Researcher: The target is a SpoIIAA-like protein.

Target sequence: MIITDFDCLRIQYSAELSLIRYQWQKAGSLTGFRAALNHVLALVQQHQVQYCLLDLHDLPDIGIEEQVWLGTQWLPRIVRHQARQVALVVPVSRQYNQMVVESLLKLGRAFIRFEVQYFSDPLAALDWLTCSEEEMTRLQLEWQAAGGI

Starting binder: SSPEAEELREAAADFLELIRERSESYDREDAREWAIHFARALGAEARALDVDPELRGWLRSALRELVREQGEEVYEPVEEAIERLR

Co-folded model of the target and the binder:
Amino acid sequence: MIITDFDCLRIQYSAELSLIRYQWQKAGSLTGFRAALNHVLALVQQHQVQYCLLDLHDLPDIGIEEQVWLGTQWLPRIVRHQARQVALVVPVSRQYNQMVVESLLKLGRAFIRFEVQYFSDPLAALDWLTCSEEEMTRLQLEWQAAGGI
Amino acid sequence: SSPEAEELREAAADFLELIRERSESYDREDAREWAIHFARALGAEARALDVDPELRGWLRSALRELVREQGEEVYEPVEEAIERLR
């Protein structure tokens, strides 16, 4: 189902697949970034989500203050969650945010137990997480019907 | 006190809880960089916020617990952060 609790996030959740997909919606602004990421954390913990897709396509460059907040306040909380696989969709045009994410993963590597993989294509990421063309297609159709790409 | 100071207290408590919860299941060498980064960021933020003496004392205790959990390899940079909280 599509969750519309936050203006700055598009969220897809599947209880059957234990899967969450989220993408930043707010072009050119990080206003509400910390609140949005805390909401993601709450959803992942509430539903005990095992498969996560983070789509970074429209995310502005993450400033230094937000990077410090991520490493000190968000990352310790998220690594306590026992996910299985996390897919990161990073557009080729957003190398800065890829470096930020890589630095965070390196920082928390002692506590990370989930498998992480990078993709340039959200469909490839979704295929990796579902291992099912039928489920991938169903999820993508739902996503597109909500205005996603 | 202020919302920013309360957020800082919560961050320290959460990090220590993570370290203690996983004490048998993580590689301390791999965690060293994060422990040092955390201690330095905590000290700098507490000074910038000019947190009250009670919170400073609590944060110093939290950082000493971090040394207890992580061992001698983090002692020096963590003690520098503790001194900044005096």

Modeller: Every structure and binding effect discussed here is predicted by computation, not measured.

Researcher: What does L18K/Y26L do to the binder?

Modeller: Predicted binding is reduced. A helix 1 leucine becomes charged, and a loop tyrosine loses its aromatic ring. Neither this design nor the start has a reliable placement on the target, so contacts cannot explain the drop.

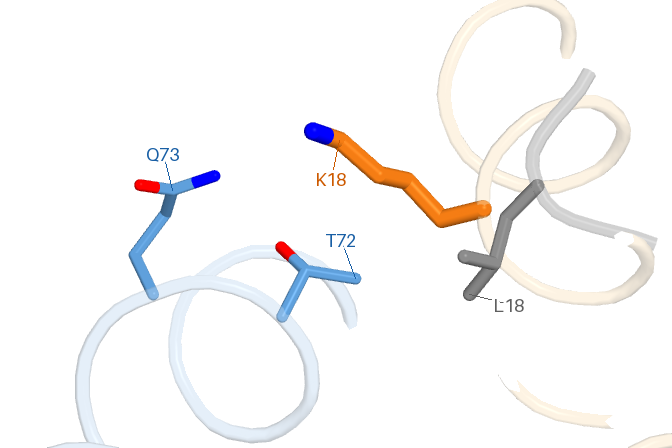
L18K near target T72 and Q73, with the old side chain gray, the new one orange and target residues blue. These views use one predicted model apiece and draw its polar contacts as dashes; the description keeps to bonds found in a majority of the models.

Researcher: And W34Y/E45A, in helix 2?

Modeller: It reduces predicted binding relative to the start. One mutation shrinks an aromatic ring system and the other removes a negative charge, but there is no dependable interface to interpret.

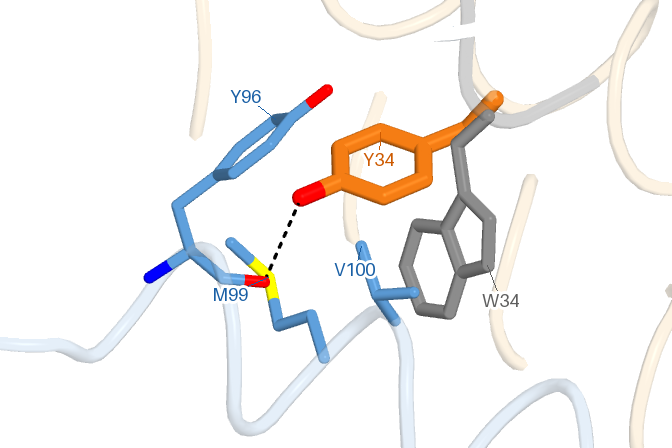
W34Y overlaid near target Y96, M99 and V100.

Researcher: How about E21A/R22T/E29L?

Modeller: Predicted binding is again reduced, so the start remains the baseline. Two charges disappear from helix 1 and one from helix 2. With the placement still uncertain, the cause is unclear.

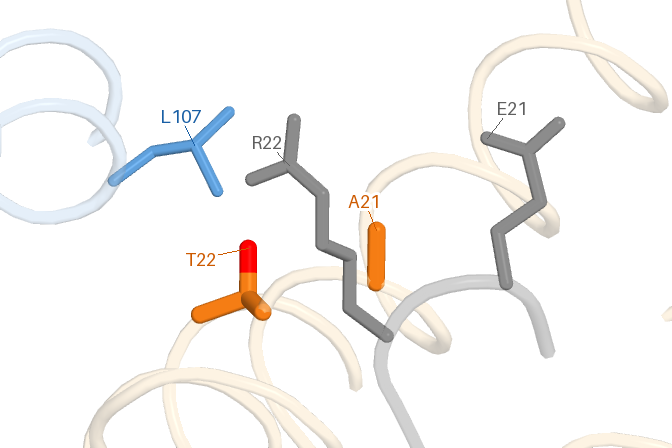
R22T and E21A overlaid near target L107.

Researcher: What happens with D14S/A41G?

Modeller: Predicted binding is greatly improved, and this becomes the baseline. The binder now takes a well-defined position. Its S14, in helix 1, rests against target P76 and R77, while G41, in helix 2, grazes target V68 and T72. Both residues are smaller, which may let the helices settle closer, though neither mutation can be credited alone.

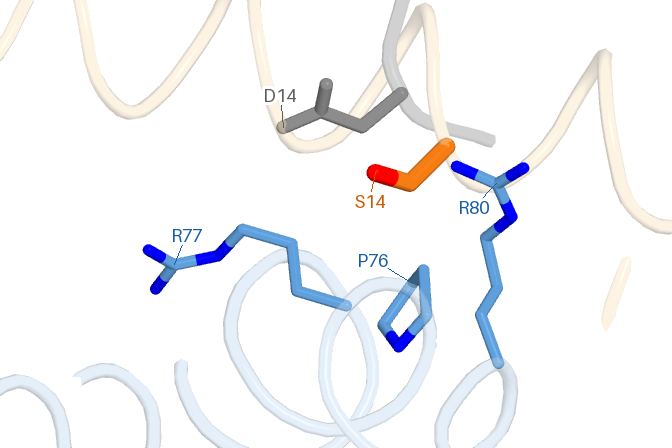
D14S beside target P76, R77 and R80.

Researcher: On that baseline, what does L18K/A31K/E33L do?

Modeller: It sharply reduces predicted binding, and the placement becomes uncertain. In the baseline, binder L18 nestles against target P76, V79, R80 and F111. From helix 2, A31 meets target F111 and E33 meets target L107. The lysines would bring charge to a largely nonpolar patch beside an arginine, which is probably unfavorable.

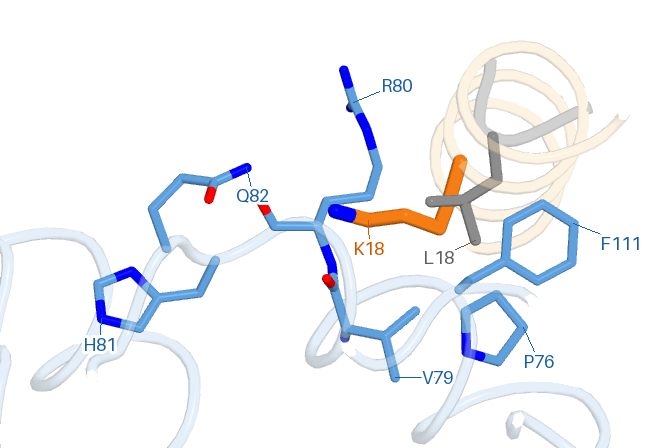
L18K overlaid among target P76, V79, R80 and F111.

Researcher: And S14K/E21I/H37W?

Modeller: Predicted binding is greatly reduced, with no clear docking. Binder H37, in helix 2, normally hydrogen-bonds to target T72 and lies against G71 and L107. Tryptophan may be too bulky there, as may lysine at the small S14 site. Binder E21 only brushes target R80, though isoleucine removes a complementary charge.

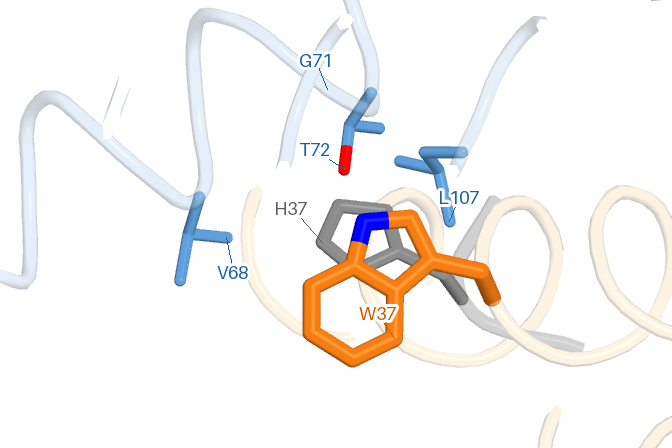
H37W overlaid against target V68, G71, T72 and L107.

Researcher: What about A11L/F15M, in helix 1?

Modeller: The pair leaves predicted binding much reduced and the interface unresolved. In the baseline, binder A11 touches target Q73, and F15 lies on target P76. Leucine could crowd the first contact, while methionine gives up the flat aromatic face that often suits a proline ring.

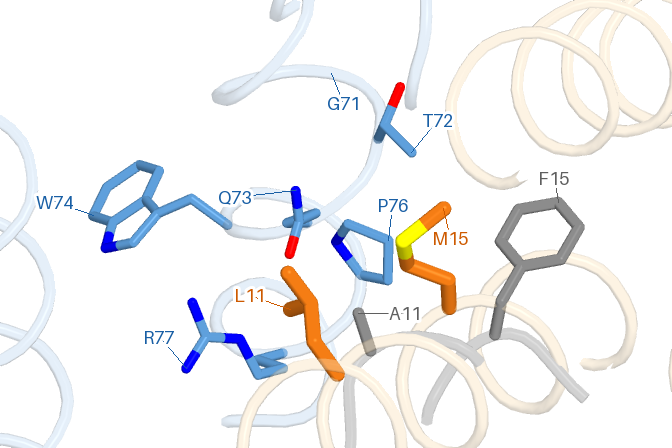
A11L and F15M overlaid near target T72, Q73, P76 and R77.

Researcher: How does L8T/G41N fare?

Modeller: Predicted binding is strongly reduced, and no reliable arrangement emerges. Threonine shortens the helix 1 side chain that reaches target Q73. Asparagine adds bulk where binder G41 skims target V68 and T72, possibly holding helix 2 away.

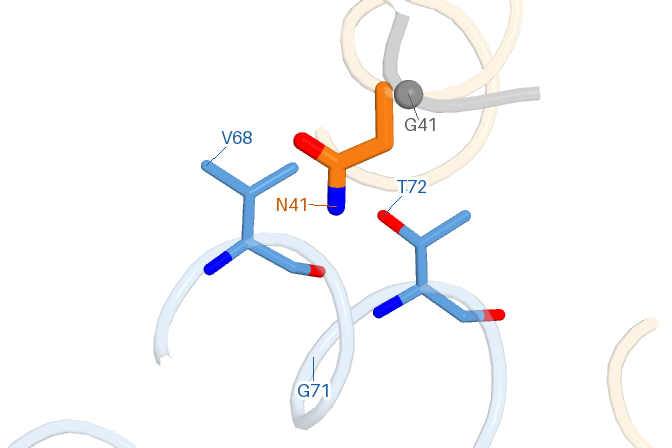
G41N overlaid beside target V68, G71 and T72.

Researcher: And F15Y/L18R/H37N?

Modeller: This greatly reduces predicted binding and leaves the docking in doubt. Tyrosine adds a hydroxyl to the ring lying on target P76, and arginine puts a positive charge near target R80 in place of leucine's nonpolar contacts. Asparagine can hydrogen-bond, but may be too short to replace histidine against target T72.

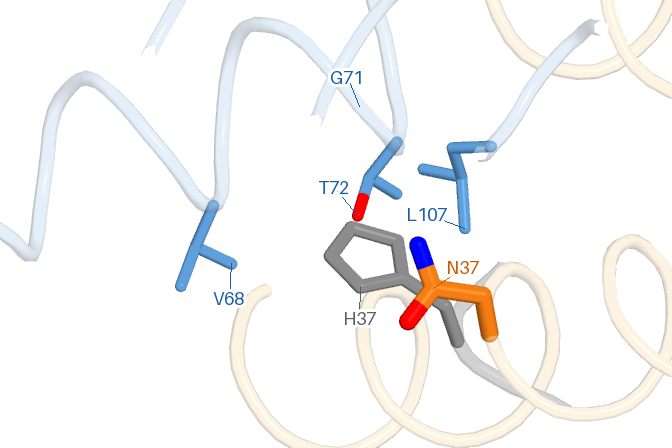
H37N overlaid with target V68, G71, T72 and L107.

Researcher: What comes of L18D/D30L?

Modeller: Much reduced predicted binding, without a trustworthy placement. Binder D30, in helix 2, forms a salt bridge with target R109 that leucine cannot make. Meanwhile, aspartate at binder position 18 would face target V79 and F111, where shedding water from a charge is likely costly.

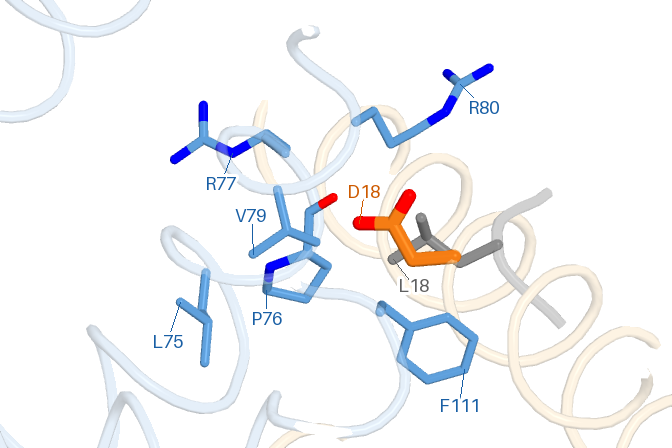
L18D overlaid among target P76, V79, R80 and F111.

Researcher: What about E21D/W34Y?

Modeller: Predicted binding is sharply reduced, and the binder's position becomes unclear. Its W34 sits among target L75, P76, V79, L107, G108 and F111 and hydrogen-bonds to the backbone of G71. Tyrosine probably cannot reproduce both that coverage and that bond geometry. Shortening binder E21 near target R80 may also contribute.

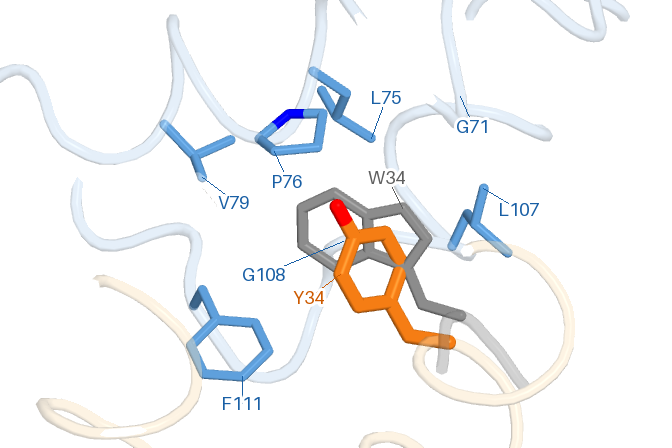
W34Y overlaid among target G71, L75, V79, L107 and F111.

Researcher: And L8A/A11L?

Modeller: That design has greatly reduced predicted binding and no settled interface. Both original residues contact target Q73. Alanine may fall short from position 8 while leucine overfills position 11. This is the second drop involving A11L, but each includes another mutation.

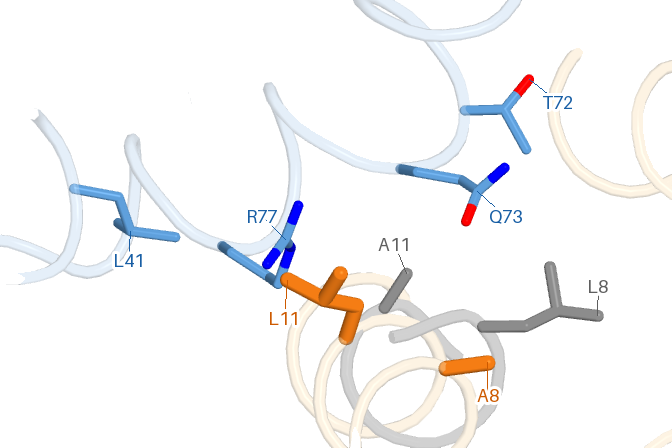
A11L and L8A overlaid near target L41, T72, Q73 and R77.

Researcher: How does S14D/W34I/E45Q compare?

Modeller: Predicted binding is heavily reduced, with the placement unreliable. Isoleucine lacks both tryptophan's broad ring and its hydrogen-bond donor for target G71. S14D restores the starting aspartate beside target P76 and R77. Binder E45 only grazes target R34 and Q73, so its replacement seems a less likely cause.

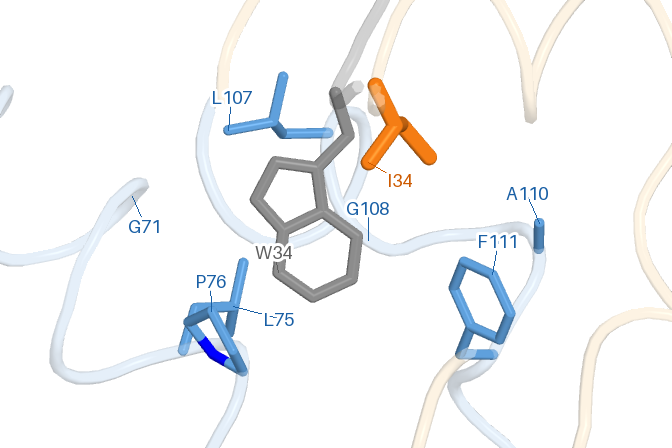
W34I overlaid with target G71, L75, P76, L107 and F111.

Researcher: What does E17F/R22Y/D30Q do?

Modeller: It greatly reduces predicted binding, leaving no clear docking. In baseline helix 1, E17 lies against target R80, and R22 against target F111. Tyrosine removes a like charge near target R113, but any relief may be outweighed by losing two acids, one beside target R80 and one salt-bridged to R109.

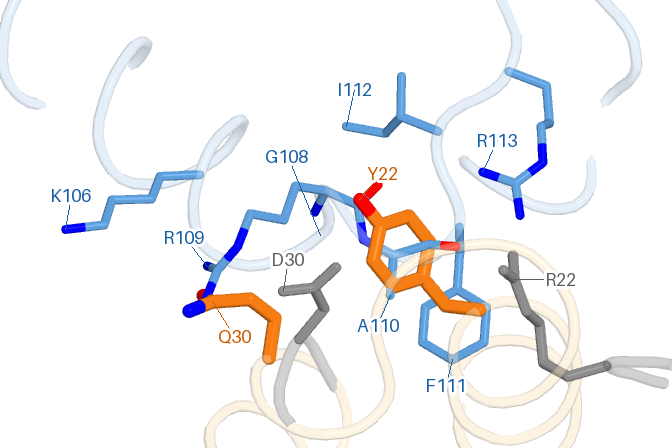
R22Y and D30Q overlaid near target R109, F111 and R113.

Researcher: And A11S/F38V?

Modeller: Predicted binding is improved, and both mutations join the baseline. Binder S11 keeps alanine's contact with target Q73 and adds hydrogen bonds to that residue's backbone and to R77. In helix 2, F38 presses on target T72, whereas V38 only brushes G71, T72 and P76. Binder L42 now meets target Q73 as L8 eases away, and binder E10 loses its salt bridge to target R77. Serine's bonds plausibly help, but so might the room that valine frees.

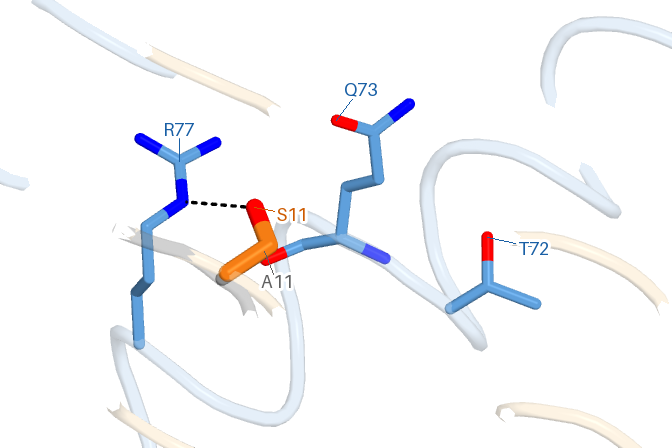
A11S beside target T72, Q73 and R77.

Researcher: From there, what about L8Q/E10W/Y26I?

Modeller: Predicted binding is strongly reduced, and the interface is no longer well defined. In helix 1, L8 and E10 only lightly touch target Q73 and R77, respectively, while loop residue Y26 lies against target A110 and F111. Losing that aromatic contact could matter, as could fitting in a bulky tryptophan.

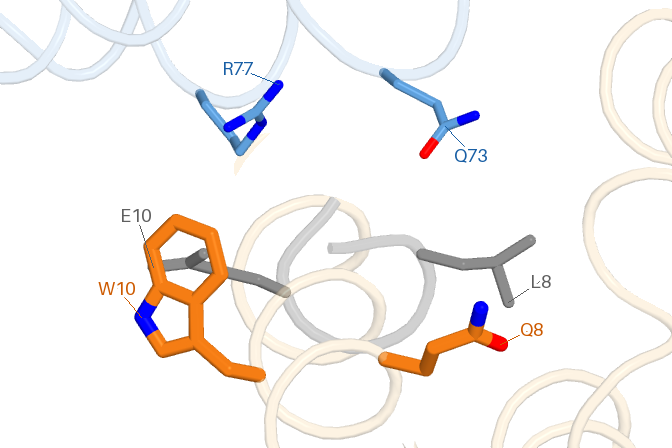
E10W and L8Q overlaid near target Q73 and R77.

Researcher: How does E10K/E17D fare?

Modeller: Predicted binding is greatly reduced, although the binder still docks. Its D17 keeps glutamate's salt bridge to target R80. K10, however, puts a positive charge against target R77. Binder S11 gains contact with that arginine, but E7 loses its hydrogen bonds to target N38 and W69 and its packing against W69. Repulsion may be unsettling this end of helix 1.

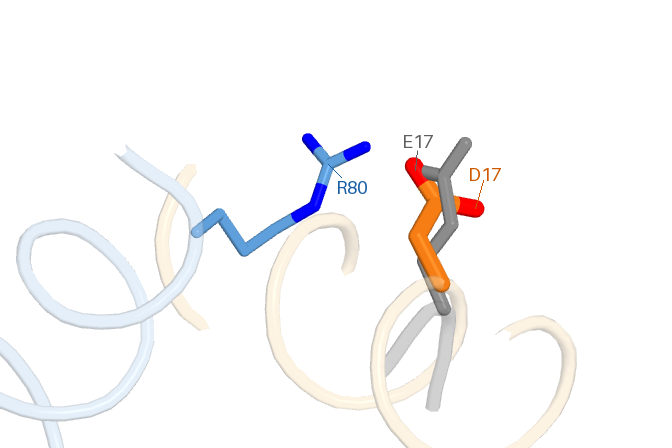
E17D beside target R80.

Researcher: And S23R/S25E/G43A?

Modeller: These improve predicted binding and are carried forward. Neither loop position 23 nor helix 2 position 43 steadily touches the target, before or after. Binder residue 25 keeps its backbone hydrogen bond to target R113, and R22 gains a hydrogen bond to the backbone of target V79. Glutamate may suit the nearby arginine, and alanine may steady the helix, but the mutated residues' contacts do not explain the gain.

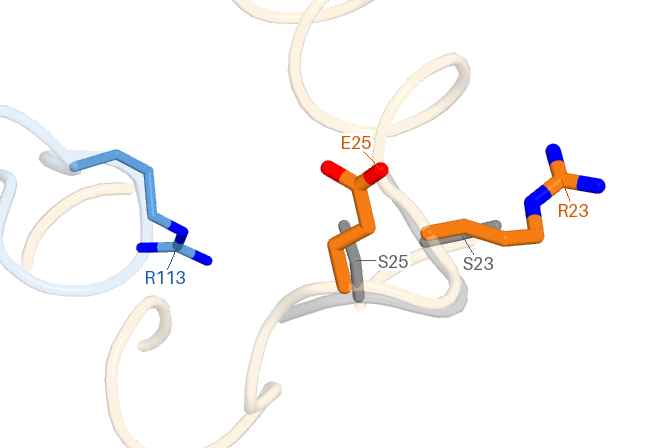
S25E and S23R with target R113.

Researcher: What happens with E17R/R22I/A31L?

Modeller: Predicted binding is sharply reduced and the placement uncertain, so the baseline stands. E17R replaces a salt-bridge partner of target R80 with a like charge. Isoleucine cannot mimic arginine's hydrogen bonds to the backbones of target V79 and F111, and leucine may crowd the spot where binder A31 meets target F111.

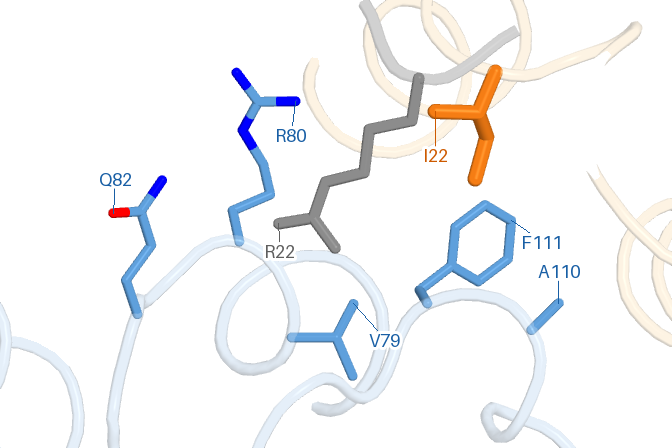
R22I near target V79, R80 and F111.

Researcher: Which design is best overall, and what does this target want from a binder?

Modeller: The best carries A11S/D14S/S23R/S25E/F38V/A41G/G43A, with predicted binding greatly improved over the start and a confidently modelled interface.

Its sequence: SSPEAEELRESAASFLELIRERREEYDREDAREWAIHVARGLAAEARALDVDPELRGWLRSALRELVREQGEEVYEPVEEAIERLR

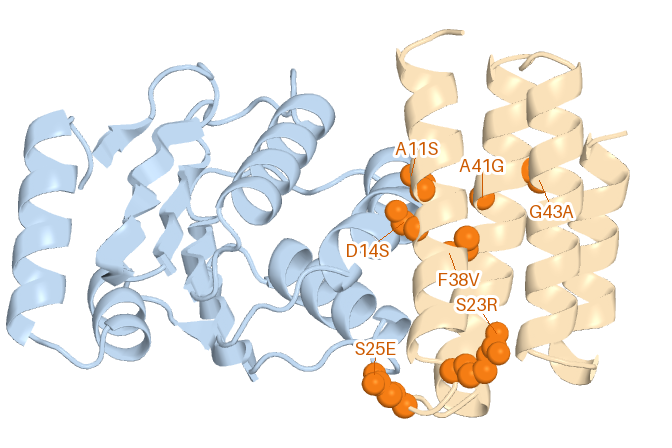
The final complex, with the target pale blue, the binder pale orange and side chains changed from the start as orange spheres.

Modeller: The predictions favor a nonpolar core of binder F15, L18, Y26, A31 and W34 over the target patch around P76, V79, L107 and F111. Binder W34 also bonds to the target backbone, and H37 rests on target T72. Small residues are favored where the helices approach the target: serine at binder positions 11 and 14, valine at 38 and glycine at 41.

Around the rim, they favor acids facing arginines, pairing binder E7 with target R77, E17 and E21 with target R80, and D30 with target R109, while binder R22 bonds to the target backbone. They disfavor charge at binder position 18, positive residues at 10 and 17, extra bulk at 11, 14, 31 and 41, and replacing W34 or H37. Every design changes several residues together, so these preferences for single positions remain inferences.